Side-chain swaps in a nanobody modelled against a bacterial PIN domain-containing protein

A proline in a helix marked the site on the target, a bacterial PIN domain-containing protein, which also offered several aliphatic side chains and a loop bearing a glutamate. The binder was a nanobody. All structures and effects on binding came from a computer model's assessment of the interface, and none was measured.

Target sequence: MPLYVLDTDHLSLLQRGNETIGTHLITVSPREIAITVVSLEEQLRGWLAVINKATTSEQRIKAYYRLKEITQGFSELNILDYNQQADKLFEQFRKEKIRIGTQDLRIACIVLAHNGVLLTRNLRDFSQVLGLQTQDWSV

Starting nanobody: QVQLQESGGGLVQAGGSLRLSCKASGIDSKKYSMTWYRQAPGKERELVALIFPFGVAFTVDSVKGRFTISRDNVQNTVYLEMNNLKPEDTAVYYCNAVSNRRRVDYWGQGTQVTVSS

Modelled complex:
């Protein structure tokens, strides 16, 4: 069975309990699901921003709870590394002037380095990355 | 040593309810994807419900609205609340814990659920 790698948007859909992604997730074992360290970085950056903007006690308590929840929830999930092969692919693709955001390109290169299938809604942008397999589990 | 022990199965009439329990030891179940599977005689084992470490849960369409998976982190126990049971729900129900990082599964021994018409 292939390794299915959630991009940042799909990870957010999973965390919100989106029913459509749920219909796909129940067709595979959880052992086949992964995220990248880049998506973890993006989630942490988002929650640090929420903490920084919190102005009430309720908002602060919730924001720190969610930060702790991210750490605890992901400790046993498969988080794919930005390894040497991913970095090499990133440097190669960057020279090709692909029109995709830098963090998205890093995600793509991690997925390629691990022979995974990227789960994304942004099929058009990722089609620019030669050799990358993609699916959209939001539909 | 990791052990998952299911309980709460039994014989129930159609329309009835049961709650299955999966007591985990040797792992902290809140850090795992916990899954209920079932296997009817002569059928392949099928996923019924799944709960991720951060508490998000999903159920298959055939039991949606009738079954609910939940976790009690204090008791280190995962539950399957089964309502409005039907004869087609008759199966051995198995608890499964997945360590994605180590790419291994842990399985319980199963508990029989029998729904009479």
């Amino acid at each position: 069975m292939p390794l299915y790698v959630l991009d940042t948007d799909h990870l957010s859909l999973l965390q919100r309990g989106n029913e459509t992604i749920g219909t796909h997730l129940i067709t595979v074992s959880p052992r086949e699901i992964a995220i990248t360290v880049v998506s973890l970085e993006e989630q942490l950056r988002g929650w640090l921003a929420v903490i920084n903007k919190a102005t009430t006690s309720e908002q602060r308590i919730k924001a720190y709870y969610r930060l702790k929840e991210i750490t605890q929830g992901f400790s046993e999930l498969n988080i794919l590394d930005y390894n040497q092969q991913a970095d090499k692919l990133f440097e190669q693709f960057r020279k090709e002037k692909i029109r995709i955001g830098t963090q998205d390109l890093r995600i793509a290169c991690i997925v390629l380095a691990h022979n995974g299938v990227l789960l994304t809604r942004n099929l058009r942008d990722f089609s620019q990355v030669l050799g990358l397999q993609t699916q959209d589990w939001s539909v | 040593q990791v052990q998952l022990q299911e309980s709460g199965g039994g014989l129930v009439q159609a329309g009835g309810s049961l709650r299955l329990s999966c007591k985990a030891s040797g792992i902290d179940s809140k850090k795992y994807s916990m899954t209920w599977y079932r296997q009817a005689p002569g059928k392949e084992r099928e996923l019924v419900a799944l709960i991720f470490p951060f508490g998000v849960a999903f159920t298959v369409d055939s039991v949606k609205g009738r079954f609910t998976i939940s976790r009690d982190n204090v008791q280190n126990t995962v539950y399957l609340e089964m309502n409005n049971l039907k004869p087609e729900d008759t199966a051995v129900y198995y608890c499964n814990a997945v360590s994605n990082r180590r790419r291994v599964d842990y399985w319980g021994q199963g508990t029989q659920v029998t729904v009479s018409s």

In the starting model, CDR2 lay against target L14, Q15, L25 and L77, while CDR3 reached target P30, R31 and the loop from E76 to N78. Residues are numbered sequentially along each chain, without an antibody numbering scheme. Every swap was made in the binder, on the best design so far, and judged against that design.

The first design combined K30->R, S33->A, F58->Q and R103->G. S33 had touched target P30, and F58 had covered target L14, G17, G22 and L25; R103 only grazed the target and K30 had no lasting partner. The set was predicted to be tolerated, with no real change, and was not kept. A33 still met P30, and Q58 lay against target G22, T23 and I26. New contacts from binder F52 to target P30 and I33 may have offset the lost ring.

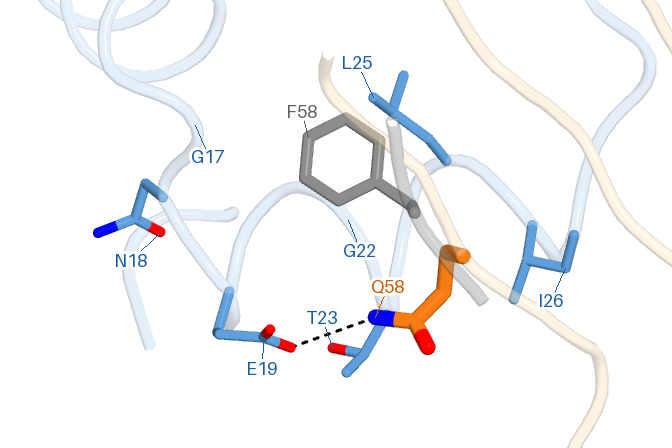
F58->Q, with the old side chain in gray, the new one in orange and target residues, including G22, T23, L25 and I26, in blue. These views use one predicted model apiece and draw its polar contacts as dashes; the discussion ignores those that don't recur across predictions.

The next design carried S33->M, V98->N, N100->W and V104->D. S33 and V98 had shared target P30, V98 also met target R31, and V104 had no steady contact. N100 had hydrogen-bonded to the target backbone at P30 and I33. The design was far inferior by the score. W100 rested on target R31 and N78 without those bonds, and N98 lost R31. Tryptophan may have been too bulky here, although its effect was not isolated.

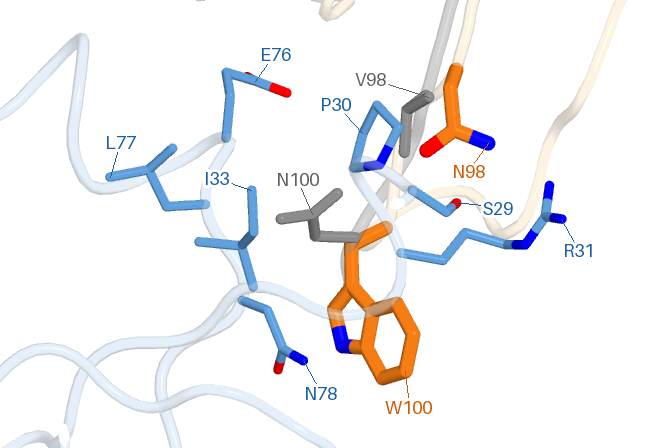
N100->W and V98->N beside target P30, R31, I33 and N78.

K30->N was paired with L50->F, changing a lysine with no steady contact and a CDR2 leucine that touched target P30. The pair came out far behind in the prediction. F50 met target L25 and I26 instead, while binder L47 lost I26 and binder V98 lost target R31. Since N30 stayed clear of the target, crowding by the larger ring seemed the likelier cause.

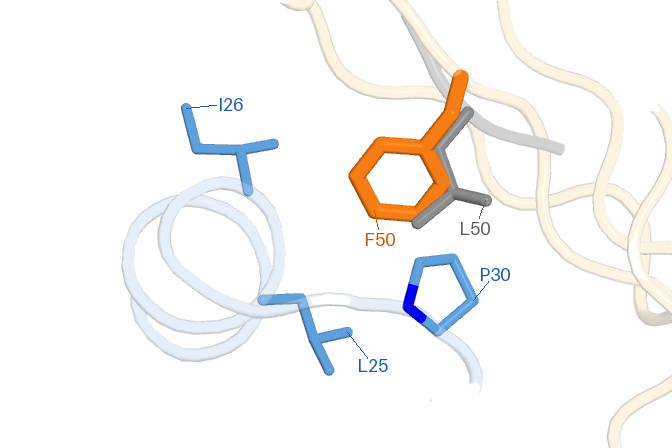
L50->F beside target L25, I26 and P30.

Y32->H, P53->A, F58->H and N100->T were made together. Y32 and P53 had little contact, whereas F58 covered the patch around target L25 and N100 bonded to the target backbone. The calculation strongly disfavored the design. It could not be placed reliably on the target, so no contacts were available to explain the loss.

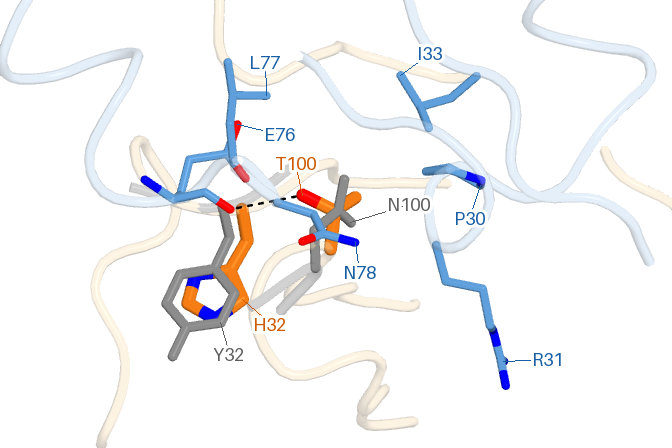
N100->T and Y32->H, shown with target P30, I33, E76 and N78.

Another design combined K31->W, F58->H, T59->Q and S99->R. K31 had leaned on target E76 and F58 on the L25 patch, while T59 and S99 brushed target I26 and E76, respectively. The swaps were predicted to be severely damaging, and the binding orientation was again uncertain. Both unplaced designs contained H58, but their other swaps could equally have been responsible.

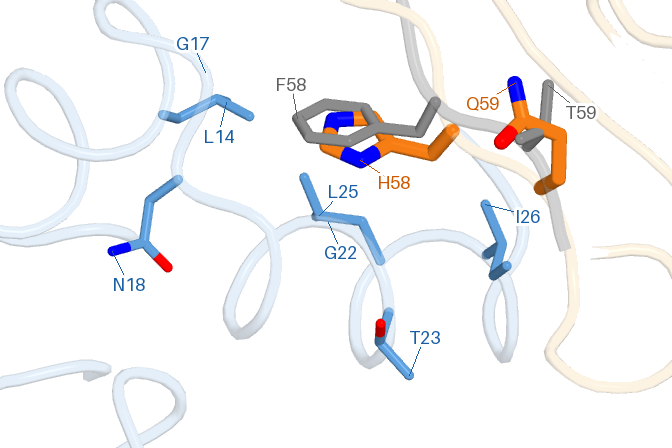
F58->H and T59->Q, shown with target L14, G22, L25 and I26.

F54->S and D105->E changed a CDR2 ring lying among target L14, Q15 and L77 and a CDR3 aspartate paired with target R31. This design was inferior by the score. E105 preserved the salt bridge, but S54 had no stable contact, which pointed to lost hydrophobic packing as the probable cost.

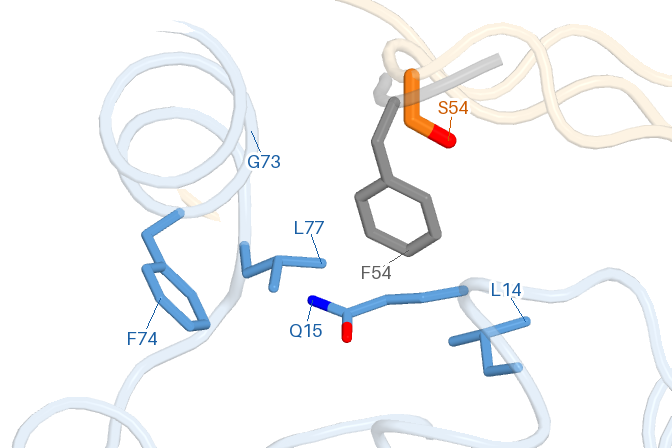
F54->S near target L14, Q15, F74 and L77.

F54->V, made alone, replaced the same ring next to target L14, Q15 and L77. It came out far behind in the prediction. V54 reached only target G73, and binder L50 lost target P30. Hydrophobicity alone was apparently insufficient, since a short, branched side chain could not span the surface that phenylalanine had covered.

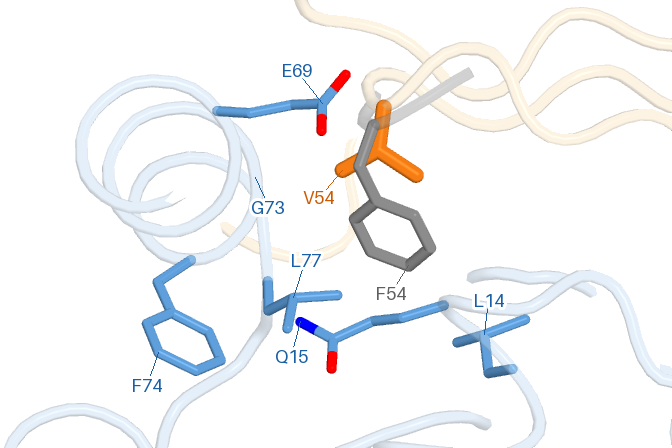
F54->V near target L14, Q15, G73 and L77.

R103->N changed a CDR3 arginine that only skimmed target R31 and N78. The swap was predicted to be advantageous and gave the new best design so far. N103 hydrogen-bonded to R31 through both its side chain and its backbone. A neutral acceptor probably suited that arginine better than a second positive charge had, outweighing the lost contacts of binder K31 with target E76 and binder N100 with target P30.

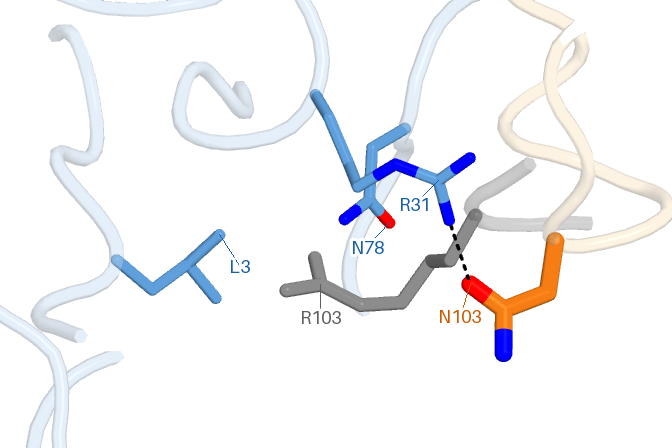
R103->N beside target R31 and N78.

With N103 carried forward, V98->E and S99->D replaced a valine touching target P30 and R31 and a serine now hydrogen-bonded to target E76. The pair was computed to be highly unfavorable, and no dependable arrangement of the complex emerged. Repulsion from E76, or the cost of placing a charge against proline, was a plausible cause.

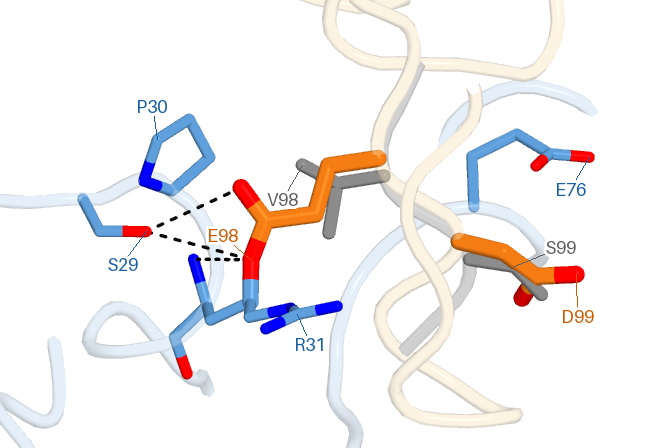
V98->E and S99->D, shown with target P30, R31 and E76.

F54->D was combined with the reversion N103->R. In the best design so far, F54 contacted target Q15, F74 and L77, and N103 bonded to target R31. The result was far inferior by the score and could not be positioned with confidence. Both changes probably contributed, one putting a charge on a largely nonpolar surface and the other undoing the earlier gain.

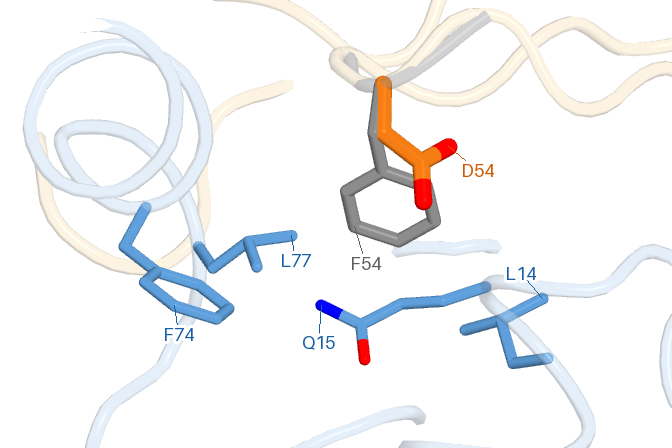
F54->D laid onto the earlier design's pose, with target L14, Q15, F74 and L77.

F54->K and R101->Y replaced the ring beside target F74 and L77 and an arginine that formed a salt bridge with target E76. The calculation strongly disfavored the pair and gave no trustworthy pose. Losing aromatic packing and an ion pair together could account for this, but their shares could not be separated.

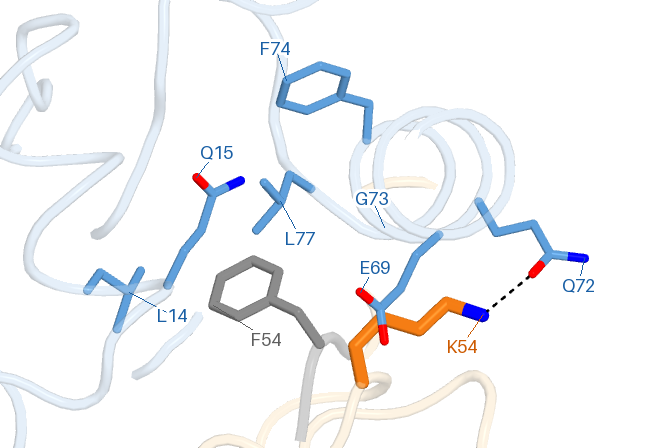
F54->K, shown with target L14, Q15, F74 and L77.

The next design carried Y32->G, F58->M, S99->T and D105->M. Y32 and S99 had hydrogen-bonded to target E76, F58 had covered the L25 patch, and D105 had paired with target R31. It came out far behind in the prediction, with its placement unresolved. Removing polar partners of both E76 and R31 may have mattered, though no single swap could be blamed.

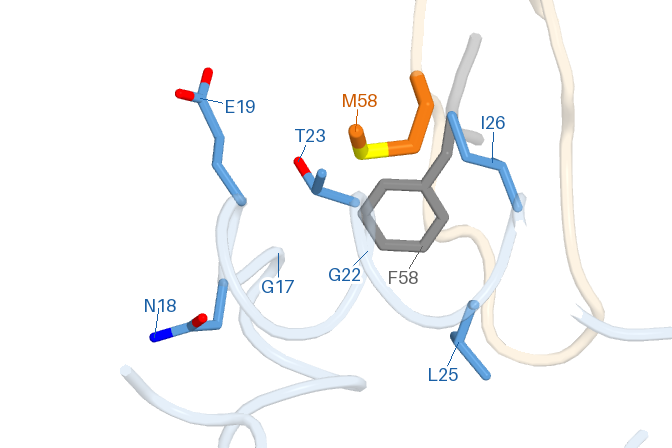
F58->M, shown with target G17, G22, L25 and I26.

F58->L alone changed the ring spanning target L14, G17, G22 and L25. It was computed to be unfavorable. L58 kept G22 and gained target I26 but no longer reached the others, suggesting that leucine covered this helical surface less fully in this background.

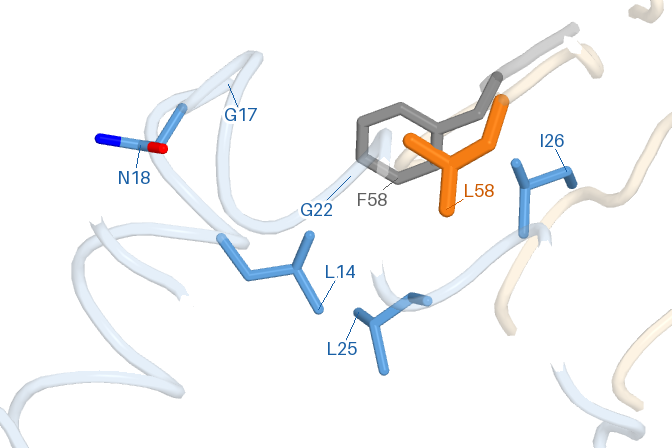
F58->L beside target L14, G22, L25 and I26.

N100->T alone changed a residue that lay against target L77 and N78 and shared a main-chain hydrogen bond with target E76. The design was inferior by the score. T100 touched target R31 and N78 and bonded to the N78 backbone, while binder R102 gained a salt bridge to E76. These gains apparently did not repay the loss of the main-chain bond and the L77 contact.

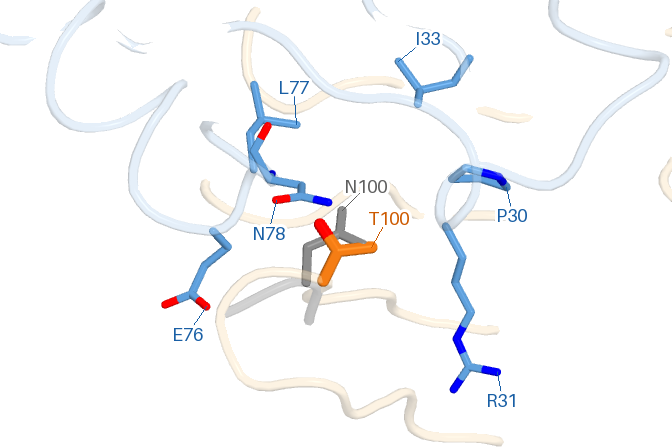
N100->T beside target R31, E76, L77 and N78.

K31->R, F52->Y, F58->L and N100->E came together. K31 had only grazed target Q72, S75 and E76, both phenylalanines had touched target L14 and L25, and N100 had lain along the E76 loop. The calculation disfavored the combination. R31 of the binder bonded to target S75, Y52 met target L25 and P30, and E100 kept the main-chain bond to E76. Binder F54 and V56 both lost target Q15, which may have contributed, as may L58.

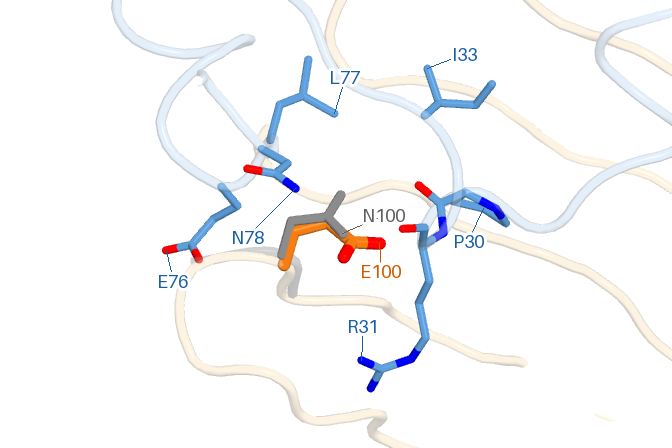
N100->E beside target R31, E76, L77 and N78.

S33->V and F52->Y changed a CDR1 serine touching target P30 and the CDR2 ring on target L14 and L25. This design came out ahead in the prediction and became the best design so far. V33 stayed on P30, Y52 retained L14, and binder R101 gained a hydrogen bond to the backbone of target S75. Valine plausibly matched the nonpolar proline ring better than serine, but neither swap was tested alone.

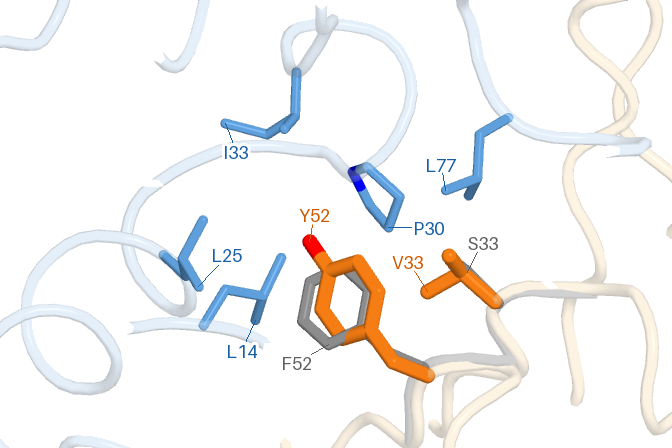
F52->Y and S33->V near target L14, L25 and P30.

G55->R, F58->L, V98->I and N100->T were added to that design. G55 had no steady contact, F58 covered the L25 patch, V98 touched target P30 and R31, and N100 touched target N78. The result was superior by the score, and all four swaps were kept. R55 formed a salt bridge with target E69 and lay against target R66 despite their like charges. L58 met target G22, L25 and I26, I98 and T100 both touched P30, and T100 bonded to the target backbone at E76 and N78. L58 and T100 had each been unfavorable alone, so the added contacts may have outweighed their cost, or the altered surroundings may have suited them better.

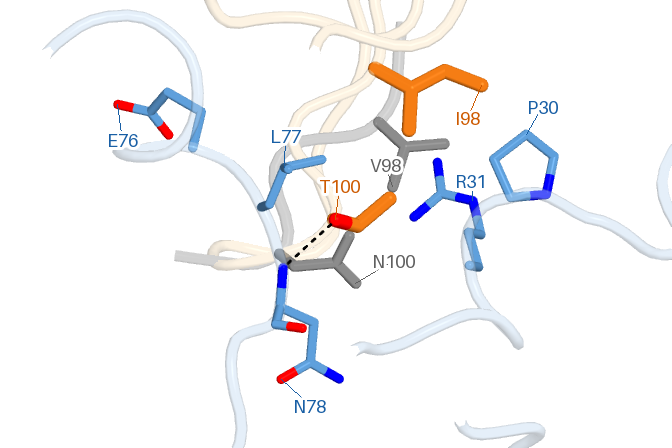
N100->T and V98->I beside target P30, R31, E76 and N78.

L58->V shortened the leucine that lay across target G22, L25 and I26. The swap was predicted to be damaging and was not kept. V58 retained G22 and I26 but lost L25, probably because it lacked the reach.

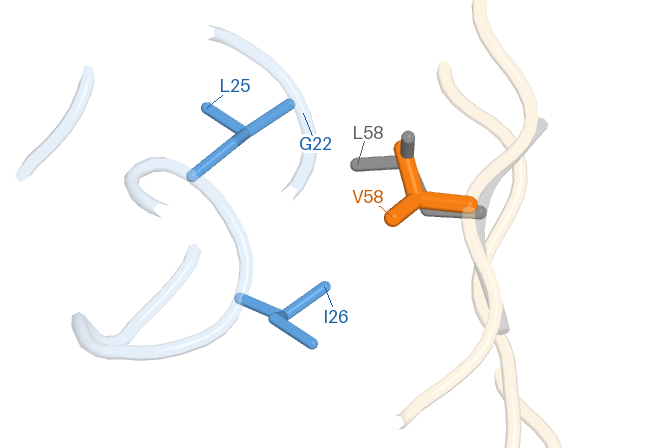
L58->V beside target G22, L25 and I26.

The best design overall carried S33->V, F52->Y, G55->R, F58->L, V98->I, N100->T and R103->N. It was far superior to the starting nanobody by the score, and its interface was predicted with confidence.

Final nanobody: QVQLQESGGGLVQAGGSLRLSCKASGIDSKKYVMTWYRQAPGKERELVALIYPFRVALTVDSVKGRFTISRDNVQNTVYLEMNNLKPEDTAVYYCNAISTRRNVDYWGQGTQVTVSS

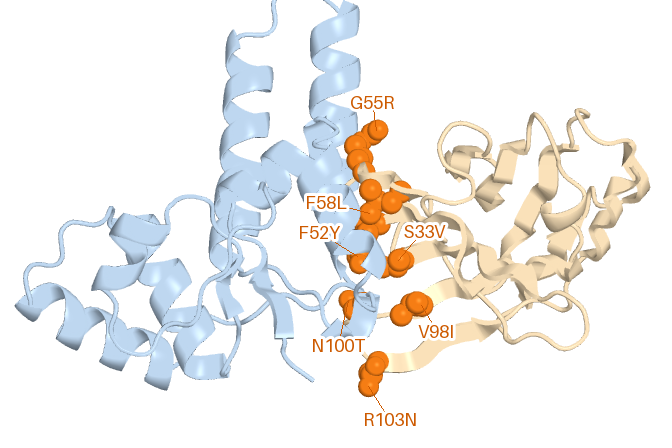
The whole final complex, with the target in pale blue, the binder in pale orange and side chains that differ from the start as orange spheres.

Taken together, the predictions favored a binder with hydrophobic cover for the target's helices and polar partners for its charged residues. Binder position 54 was best served by phenylalanine, which finally lay against target L11, F74 and L77; every design replacing it fell behind, though only valine was tested alone. At binder position 58, single swaps favored phenylalanine over leucine and leucine over valine, with the preferred residue reaching target L25 each time, although glutamine was tolerated in one combination. Target P30 was surrounded by binder V33, Y52, I98 and T100, and binder R55 extended the interface to target E69, all of these having been favored only in groups.

On the polar side, the predictions favored a neutral hydrogen-bonding asparagine at binder position 103, the only gain traced to a single swap, which joined the acidic D105 on target R31. Target E76 was held by binder Y32, S99, R101 and R102, together with main-chain hydrogen bonds along CDR3. The calculations argued against small or charged residues at binder position 54 and, less certainly because the swaps came in groups, against bulky rings at 50 or 100, acids at 98 and 99, and removal of the charged partners of target E76 and R31.